How does a small protein hold on to a surface that is oily in the middle and charged around the edge? That is the problem posed by this site on a T3SS effector HopA1 family protein from Streptomyces tanashiensis. Its helices and loops expose methionine, tryptophan, leucine and isoleucine, with arginines and acidic side chains nearby.

Here is the target: MSVPESALIDPRTIRVAQNRPSLQPGFFFARSNVDLPRCEPLMRMYWNISGADAAVSLIGLITEELNHAEEPFDLKVACSRAVFERTDAAVLYLPAAGLARTAATLRRISDVLARTGCLGEGTPMWTLQVARGVGVAEDPGGRVSFGQVRAEQAARAIVNSGASSNPPRRLHEAEREFEAMGVALAAPHRRQGSTWNDEEFLESWSK

And here is our starting design, a 70-residue minibinder: MARFRPLSRERARRQARLVMEALLHFGLPPDKKAEVRDDPDDPDGFIATVRHRGRRYTLRLSADGTITKE

Here is the predicted structure of the unmutated complex.
Amino acid sequence: MSVPESALIDPRTIRVAQNRPSLQPGFFFARSNVDLPRCEPLMRMYWNISGADAAVSLIGLITEELNHAEEPFDLKVACSRAVFERTDAAVLYLPAAGLARTAATLRRISDVLARTGCLGEGTPMWTLQVARGVGVAEDPGGRVSFGQVRAEQAARAIVNSGASSNPPRRLHEAEREFEAMGVALAAPHRRQGSTWNDEEFLESWSK
Amino acid sequence: MARFRPLSRERARRQARLVMEALLHFGLPPDKKAEVRDDPDDPDGFIATVRHRGRRYTLRLSADGTITKE
């Protein structure tokens, strides 16, 4: 089963000059009217869309609302049924610096999508779940997947923790392995030392 | 409309610790498709899904530290 191509992008809600579909097989891209800053930290938001109609709704709401607010973003959306069963079928990229001021708009979009059955319940492991089916994490940079980086870090932590049958010690060792890789287990959605104020974002999201 | 439980740093920290404890206990390195959701039957618990060597595992994570694999 395929997603109708014309249903994923509406040129009337996305300015055509900014909407440059950069095709990877099975994915569509939508860009903000405002370019992402080149040298600033980015955040990823994972939207667990449930299918093609959900993808169209997400694209429409994100592009309409965020372009109205003149916020920079990139949105990558899967166009195949198999990927919709994953929690990472849609990824929204935003500058970390703007995330808190955009939080209320994003929460409203998540509420609409949840009420219309467009979101599953889960999020990618290691993200900060901020709504049903919506997870947030710092973009690791370097054009790599957050999920892949954290999976590799967790696997390394598991292998390098001691062979002890003492569970508290093993957990402590795994925490130290995460810290050696720049990630606190208590906040795996971000790197240690990040200047992103996730408390401010969470407060804005909760209003 | 479905209610999302209020998010807190304490809840997020507890989730991450429980997830790591379960992965360590069962020796299940996650892949990039690993996911977590709230447990509808336990307001303080979580359900994690991991795939390892082609098999999918569901882990139930209780706030009291009880973990199970299905």

Every structure and every shift in binding we discuss is a computer prediction, not an observation. Changes are always in the binder, and each variant is compared with the reference, the best design up to that point.

## Glutamate at position 4

We begin with F4E, and predicted affinity decreases sharply. Binder Phe4, in the N-terminal loop, lies against the target strand from Gln129 to Ala131 and the adjoining Arg132. Glutamate finds no lasting partner, even with that arginine available, and binder Leu7 and Val36 lose packing too. The broad ring probably anchors this loop.

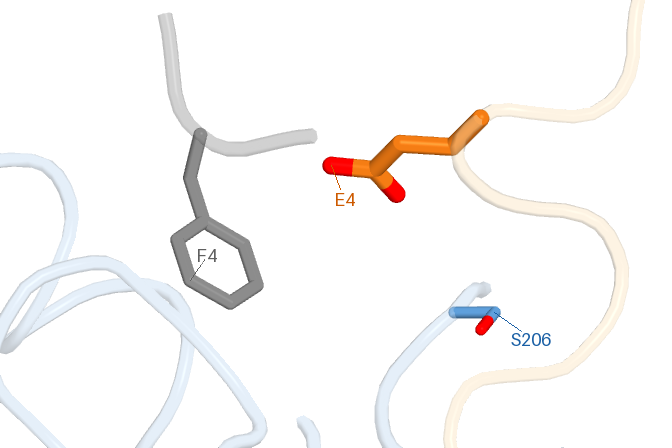
F4E near target Ser206, with the old binder laid onto the new pose; in close-ups the old side chain is gray, the new one orange and target residues blue. Only one of the repeated predictions is pictured each time, with dashes for its possible hydrogen bonds; the text goes by what most predictions agree on, which may be fewer bonds.

## Threonine at position 16

With A16T, the modelled interface improves. Alanine here, in the binder's first helix, touches target Leu185 and Pro188. Threonine keeps both and also reaches target Trp126, so its slightly larger, branched side chain seems to fill spare room. This becomes the reference.

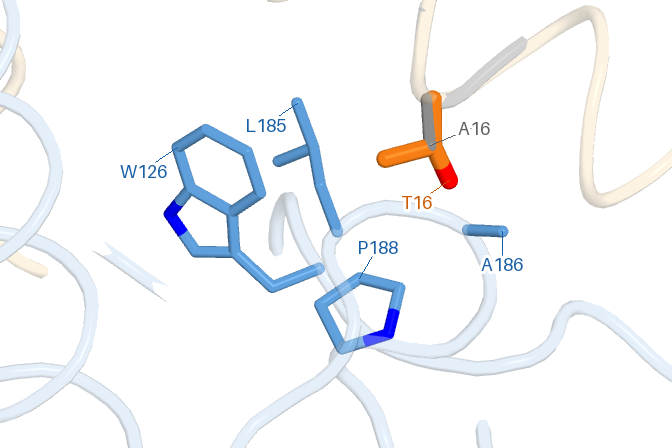
A16T with target Trp126, Leu185, Ala186 and Pro188.

## Positions 20, 23 and 34

M20V/L23H/A34L is predicted to diminish binding greatly. In the reference, binder Met20 sits among target Ile158, Leu171, Ala174 and Leu185, binder Leu23 meets target Trp126, and binder Ala34 pairs its backbone with target Met125. The variant has no reliable placement. Shortening one nonpolar side chain and making another polar could undermine the central packing, but we cannot separate the three changes.

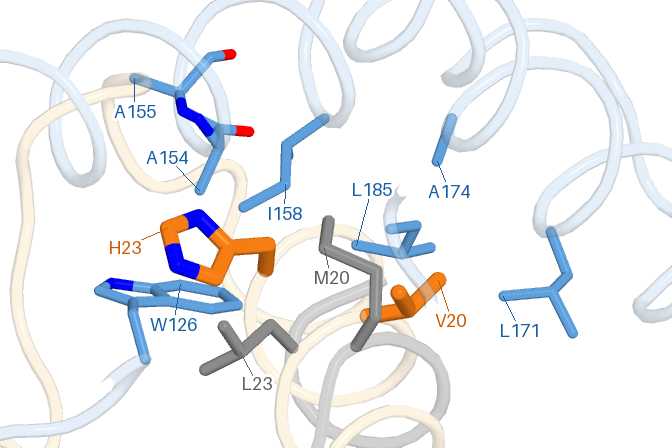
M20V and L23H, laid onto the earlier pose, with target residues including Trp126, Ile158, Leu171 and Leu185.

## Positions 4 and 36

The modelled interface deteriorates with F4M/V36L. Methionine retains target Gln129 and Ala131 but lets go of Arg132. On the binder's first strand, Leu36 does what valine did, hydrogen bonding through its backbone to target Thr123 and touching Met125. Binder Met20 also loses some packing. Perhaps a flexible chain covers less than the ring, though neither change is tested alone.

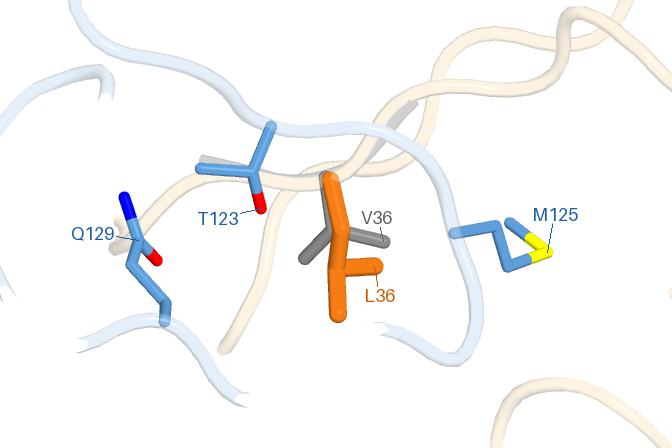
V36L with target Thr123, Met125 and Gln129.

## Isoleucine at position 32

K32I brings a large decrease in predicted affinity. Binder Lys32, in the loop after the first helix, touches target Gly147 and sits near the like charge of target Arg86. Isoleucine removes that repulsion but makes no stable contact, and neighboring binder Pro29 leaves target Ala155. A branched, oily residue may simply be a poor match for this polar edge.

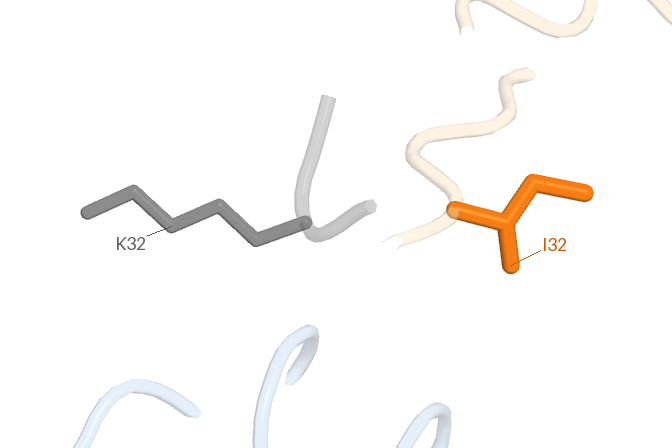
K32I, with the old binder laid onto the new pose and no target residue close enough to draw.

## Positions 17, 21 and 24

For R17P/E21Q/L24A, predicted affinity falls steeply. These helix positions supply a salt bridge from binder Arg17 to target Glu175, contact from binder Glu21 to target Leu171, and packing of binder Leu24 against target Ile158, Arg170 and Leu171. Now the model cannot dock the binder with confidence. Proline tends to break helices and alanine has little reach, so either could contribute.

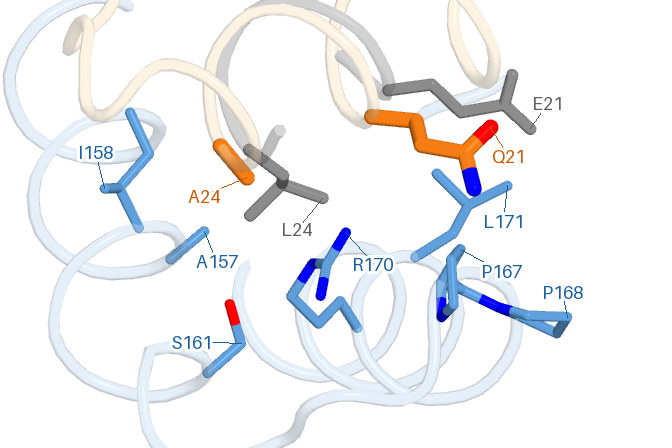
L24A and E21Q, laid onto the earlier pose, with target residues including Ile158, Arg170 and Leu171.

## Positions 23 and 32

Next is L23I/K32R, and the modelled interface deteriorates badly. Binder residue 23 trades target Trp126 for Ile158, while residue 32, still positive, trades target Gly147 for Gln148. The whole binder shifts, and its Arg9 loses the salt bridge to target Glu199. Even conservative changes can apparently reseat a binder.

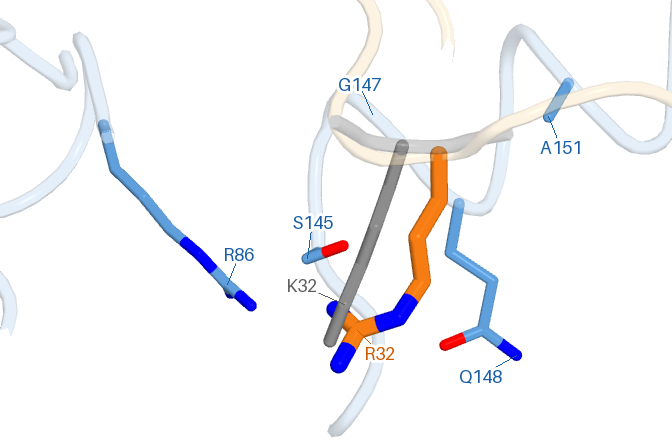
K32R with target residues including Arg86, Gly147 and Gln148.

## Valine at position 35

E35V is predicted to diminish binding substantially. Like the glutamate on this binder strand, valine touches target Thr87, and it adds Gly122. Farther away, binder Met20 loses target Leu171 and Leu185, and binder Leu23 loses target Trp126. Those losses may outweigh the gain, but the local contacts do not explain why they occur.

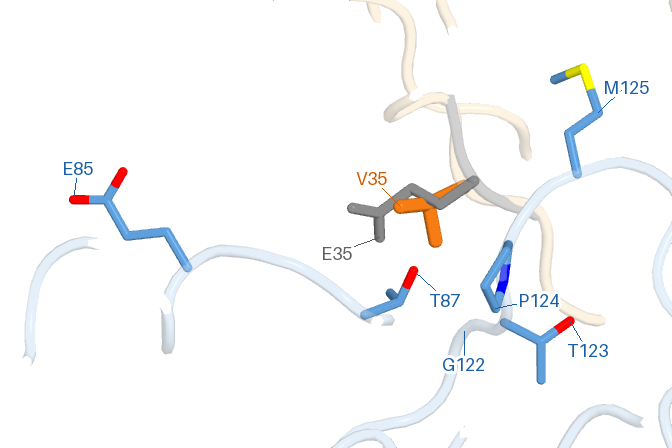
E35V with target residues including Glu85, Thr87 and Gly122.

## Positions 21 and 32

E21L/K32D is predicted to boost binding. Binder Leu21 keeps the contact with target Leu171, now pairing two nonpolar side chains. Binder Asp32 touches target Gly147 and Gln148 and removes the positive charge beside Arg86. Both make chemical sense, though we cannot divide the credit. We carry both forward, along with Thr16.

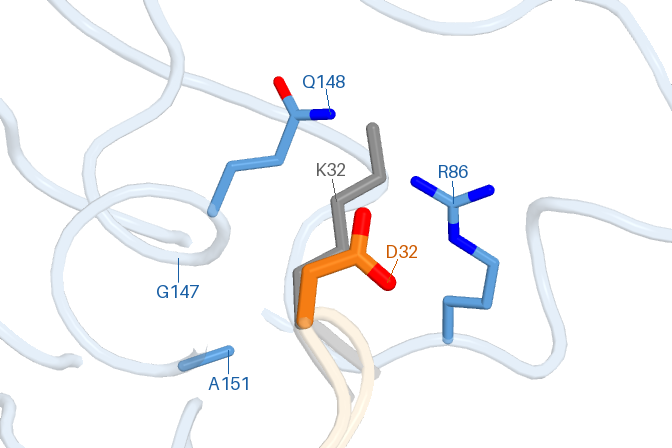
K32D with target Arg86, Gly147, Gln148 and Ala151.

## Positions 12, 34 and 35

With A12Q/A34S/E35S, predicted affinity stays about level. Binder Gln12 exchanges alanine's contact with target Ala186 for packing against Leu128 and a hydrogen bond to His189. The binder's serines preserve the backbone pairing with target Met125 and the contact with Thr87, neither of which seems to need the original side chain. Gains and losses elsewhere may cancel, and the reference stands.

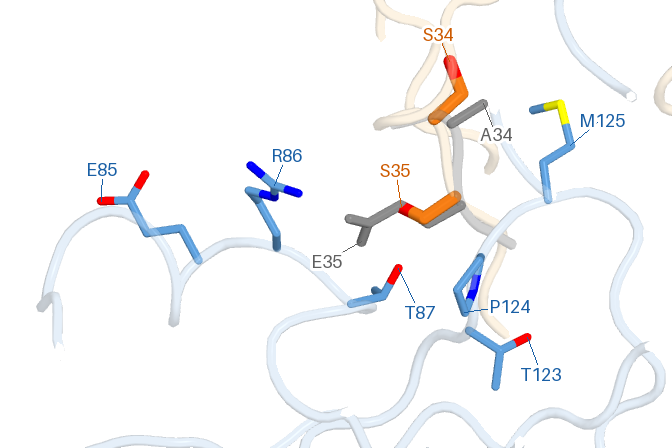
E35S and A34S with target residues including Thr87, Thr123 and Met125.

## Positions 4, 17 and 33

Predicted affinity decreases heavily for F4L/R17Y/K33Y. Binder Leu4 fails to hold the strand that phenylalanine covered. Binder Tyr17 spreads over target Ile158, Arg170, Leu171 and Ala174 but gives up arginine's salt bridge to Glu175, and binder Tyr33 adds target Asp88 to its Arg86 contact. The binder moves, and its Leu7 loses backbone pairing with target Gln129. The new aromatic contacts apparently do not compensate.

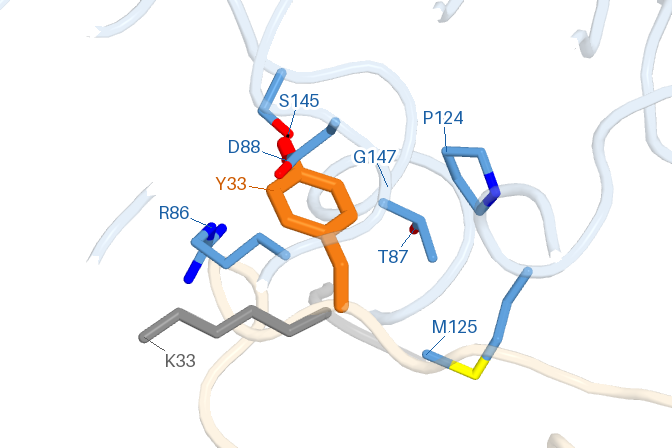
K33Y with target residues including Arg86, Thr87 and Asp88.

## Glutamate at position 33

On its own, K33E makes the modelled interface deteriorate. That may surprise you, because this binder loop position turns a repulsion with target Arg86 into a salt bridge. Elsewhere, binder Pro6, Ala12 and Arg13 lose packing while Arg9 and Thr16 gain contacts. The contacts offer no clear explanation, and we keep the reference.

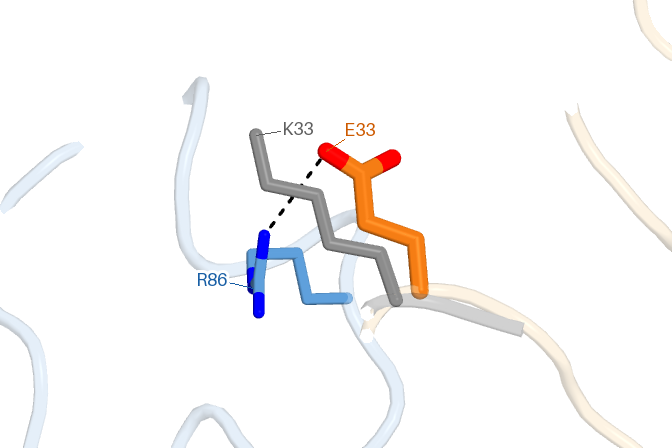
K33E with target Arg86.

## Positions 4, 13 and 37

F4A/R13P/R37K lowers predicted affinity. Binder Ala4 only grazes the surface that the ring covered. Binder Pro13 keeps target Ala186 but loses Leu185, and may strain its own helix. Binder Lys37 preserves arginine's salt bridge to target Glu121, which makes the other two changes the likelier causes.

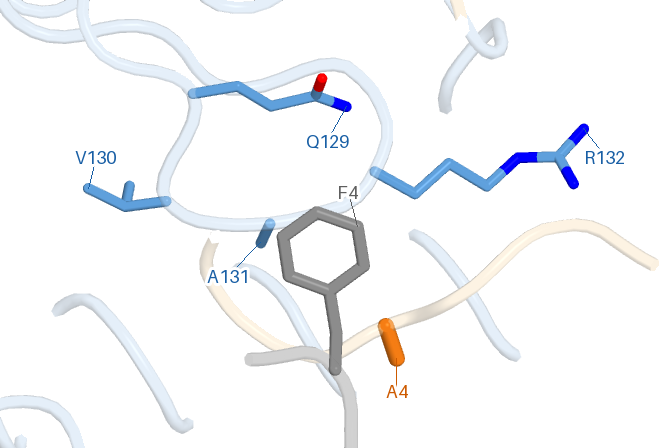
F4A with target Gln129, Val130, Ala131 and Arg132.

## Glutamine at position 3

R3Q is predicted to diminish binding. Binder Arg3 sits near the like charge of target Arg107, but it also packs against that residue and hydrogen bonds to the backbone of target Ser206 and Lys207. Glutamine sustains none of this. Those interactions appear to be worth more than the repulsion costs.

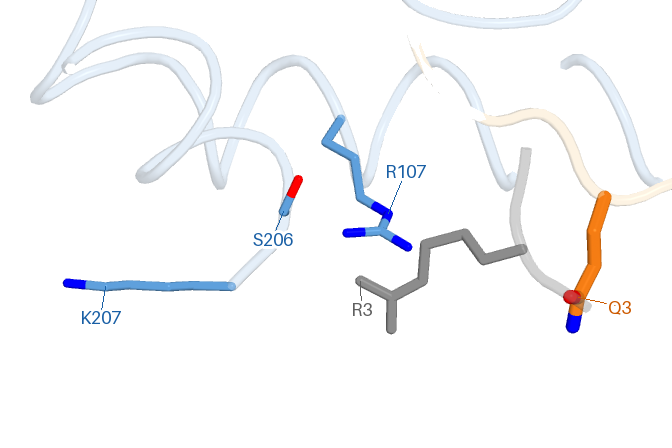
R3Q with target Arg107, Ser206 and Lys207.

## Positions 29, 33 and 36

With P29L/K33E/V36I, predicted affinity increases. Binder Pro29 has no consistent contact in the reference, whereas leucine reaches target Ala155 and Ile158. Binder Ile36 keeps the backbone bond to target Thr123 and adds packing against Met125 and Gln129. Binder Glu33 and Asp32 both form salt bridges with target Arg86. Since K33E alone was unfavorable, the gain plausibly comes from the added packing or from the combination. All three changes enter the reference.

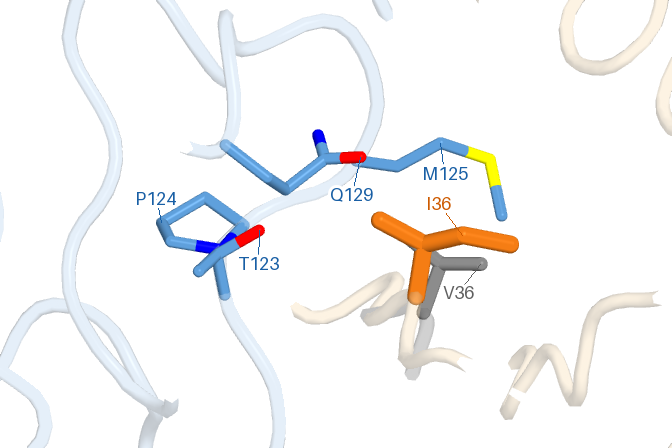
V36I with target Thr123, Pro124, Met125 and Gln129.

## Positions 6, 7 and 9

P6L/L7R/R9P causes the modelled interface to deteriorate. Binder Leu6 adds target Trp205 to proline's contacts with Val130 and Leu202. Binder Arg7 still hydrogen bonds to target Gln129, but leucine's backbone-to-backbone pairing is gone. Binder residue 9 makes only glancing contact before and after. The lost pairing or altered backbone flexibility could be responsible.

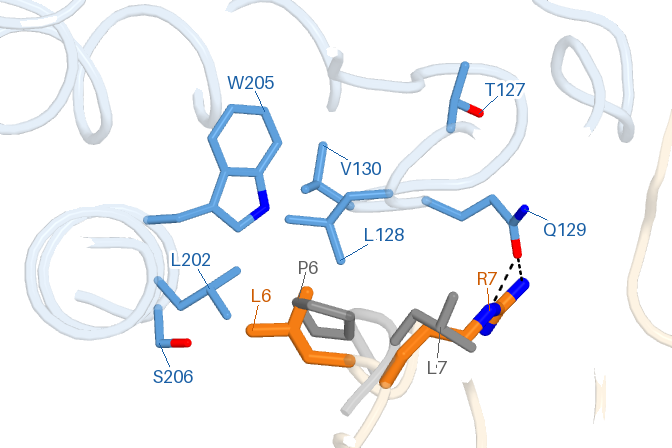
P6L and L7R with target residues including Gln129, Val130, Leu202 and Trp205.

## What this target wants

The best design carries A16T/E21L/P29L/K32D/K33E/V36I. Its modelled interface is confident, and its predicted affinity is far above that of the start.

Its sequence is: MARFRPLSRERARRQTRLVMLALLHFGLLPDDEAEIRDDPDDPDGFIATVRHRGRRYTLRLSADGTITKE

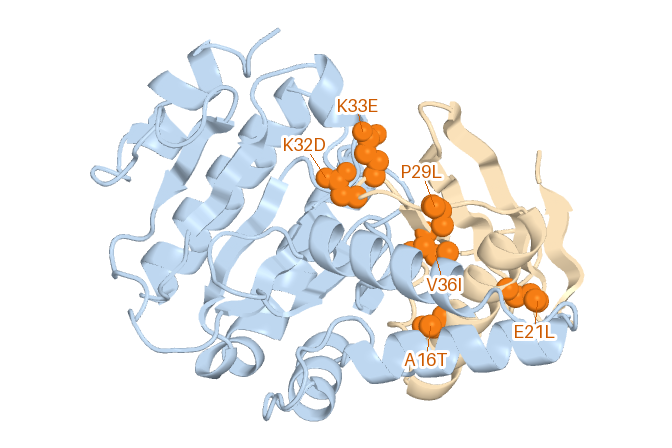
The final complex, with the target pale blue, the binder pale orange and the side chains that differ from the start as orange spheres.

The predictions favor a nonpolar center. Binder Val19, Met20, Leu21, Leu23, Leu24 and Leu29 cover the target surface formed by Met125, Trp126, Ile158, Leu171 and Ala174. Beside them, binder Thr16 is preferred to alanine near target Leu185, the only gain traced to a single change.

At the binder's N-terminus, they favor the ring of Phe4 along the target strand and Arg3 reaching the target's C-terminal backbone. The best design also pairs the backbones of binder residues 7, 34 and 36 with target Gln129, Met125 and Thr123, respectively.

Around the rim, binder Arg17 faces target Glu175, binder Arg37 faces target Glu121, and acidic binder residues 32 and 33 face target Arg86, although Glu33 is favored only in combination.

The predictions argue against replacing binder Phe4 or Arg3, and against isoleucine at 32 or valine at 35. Variants that put proline into the first helix or shrink its central side chains also fare poorly, though always with other changes present. And they caution us against judging a change by one attractive salt bridge or one apparent repulsion.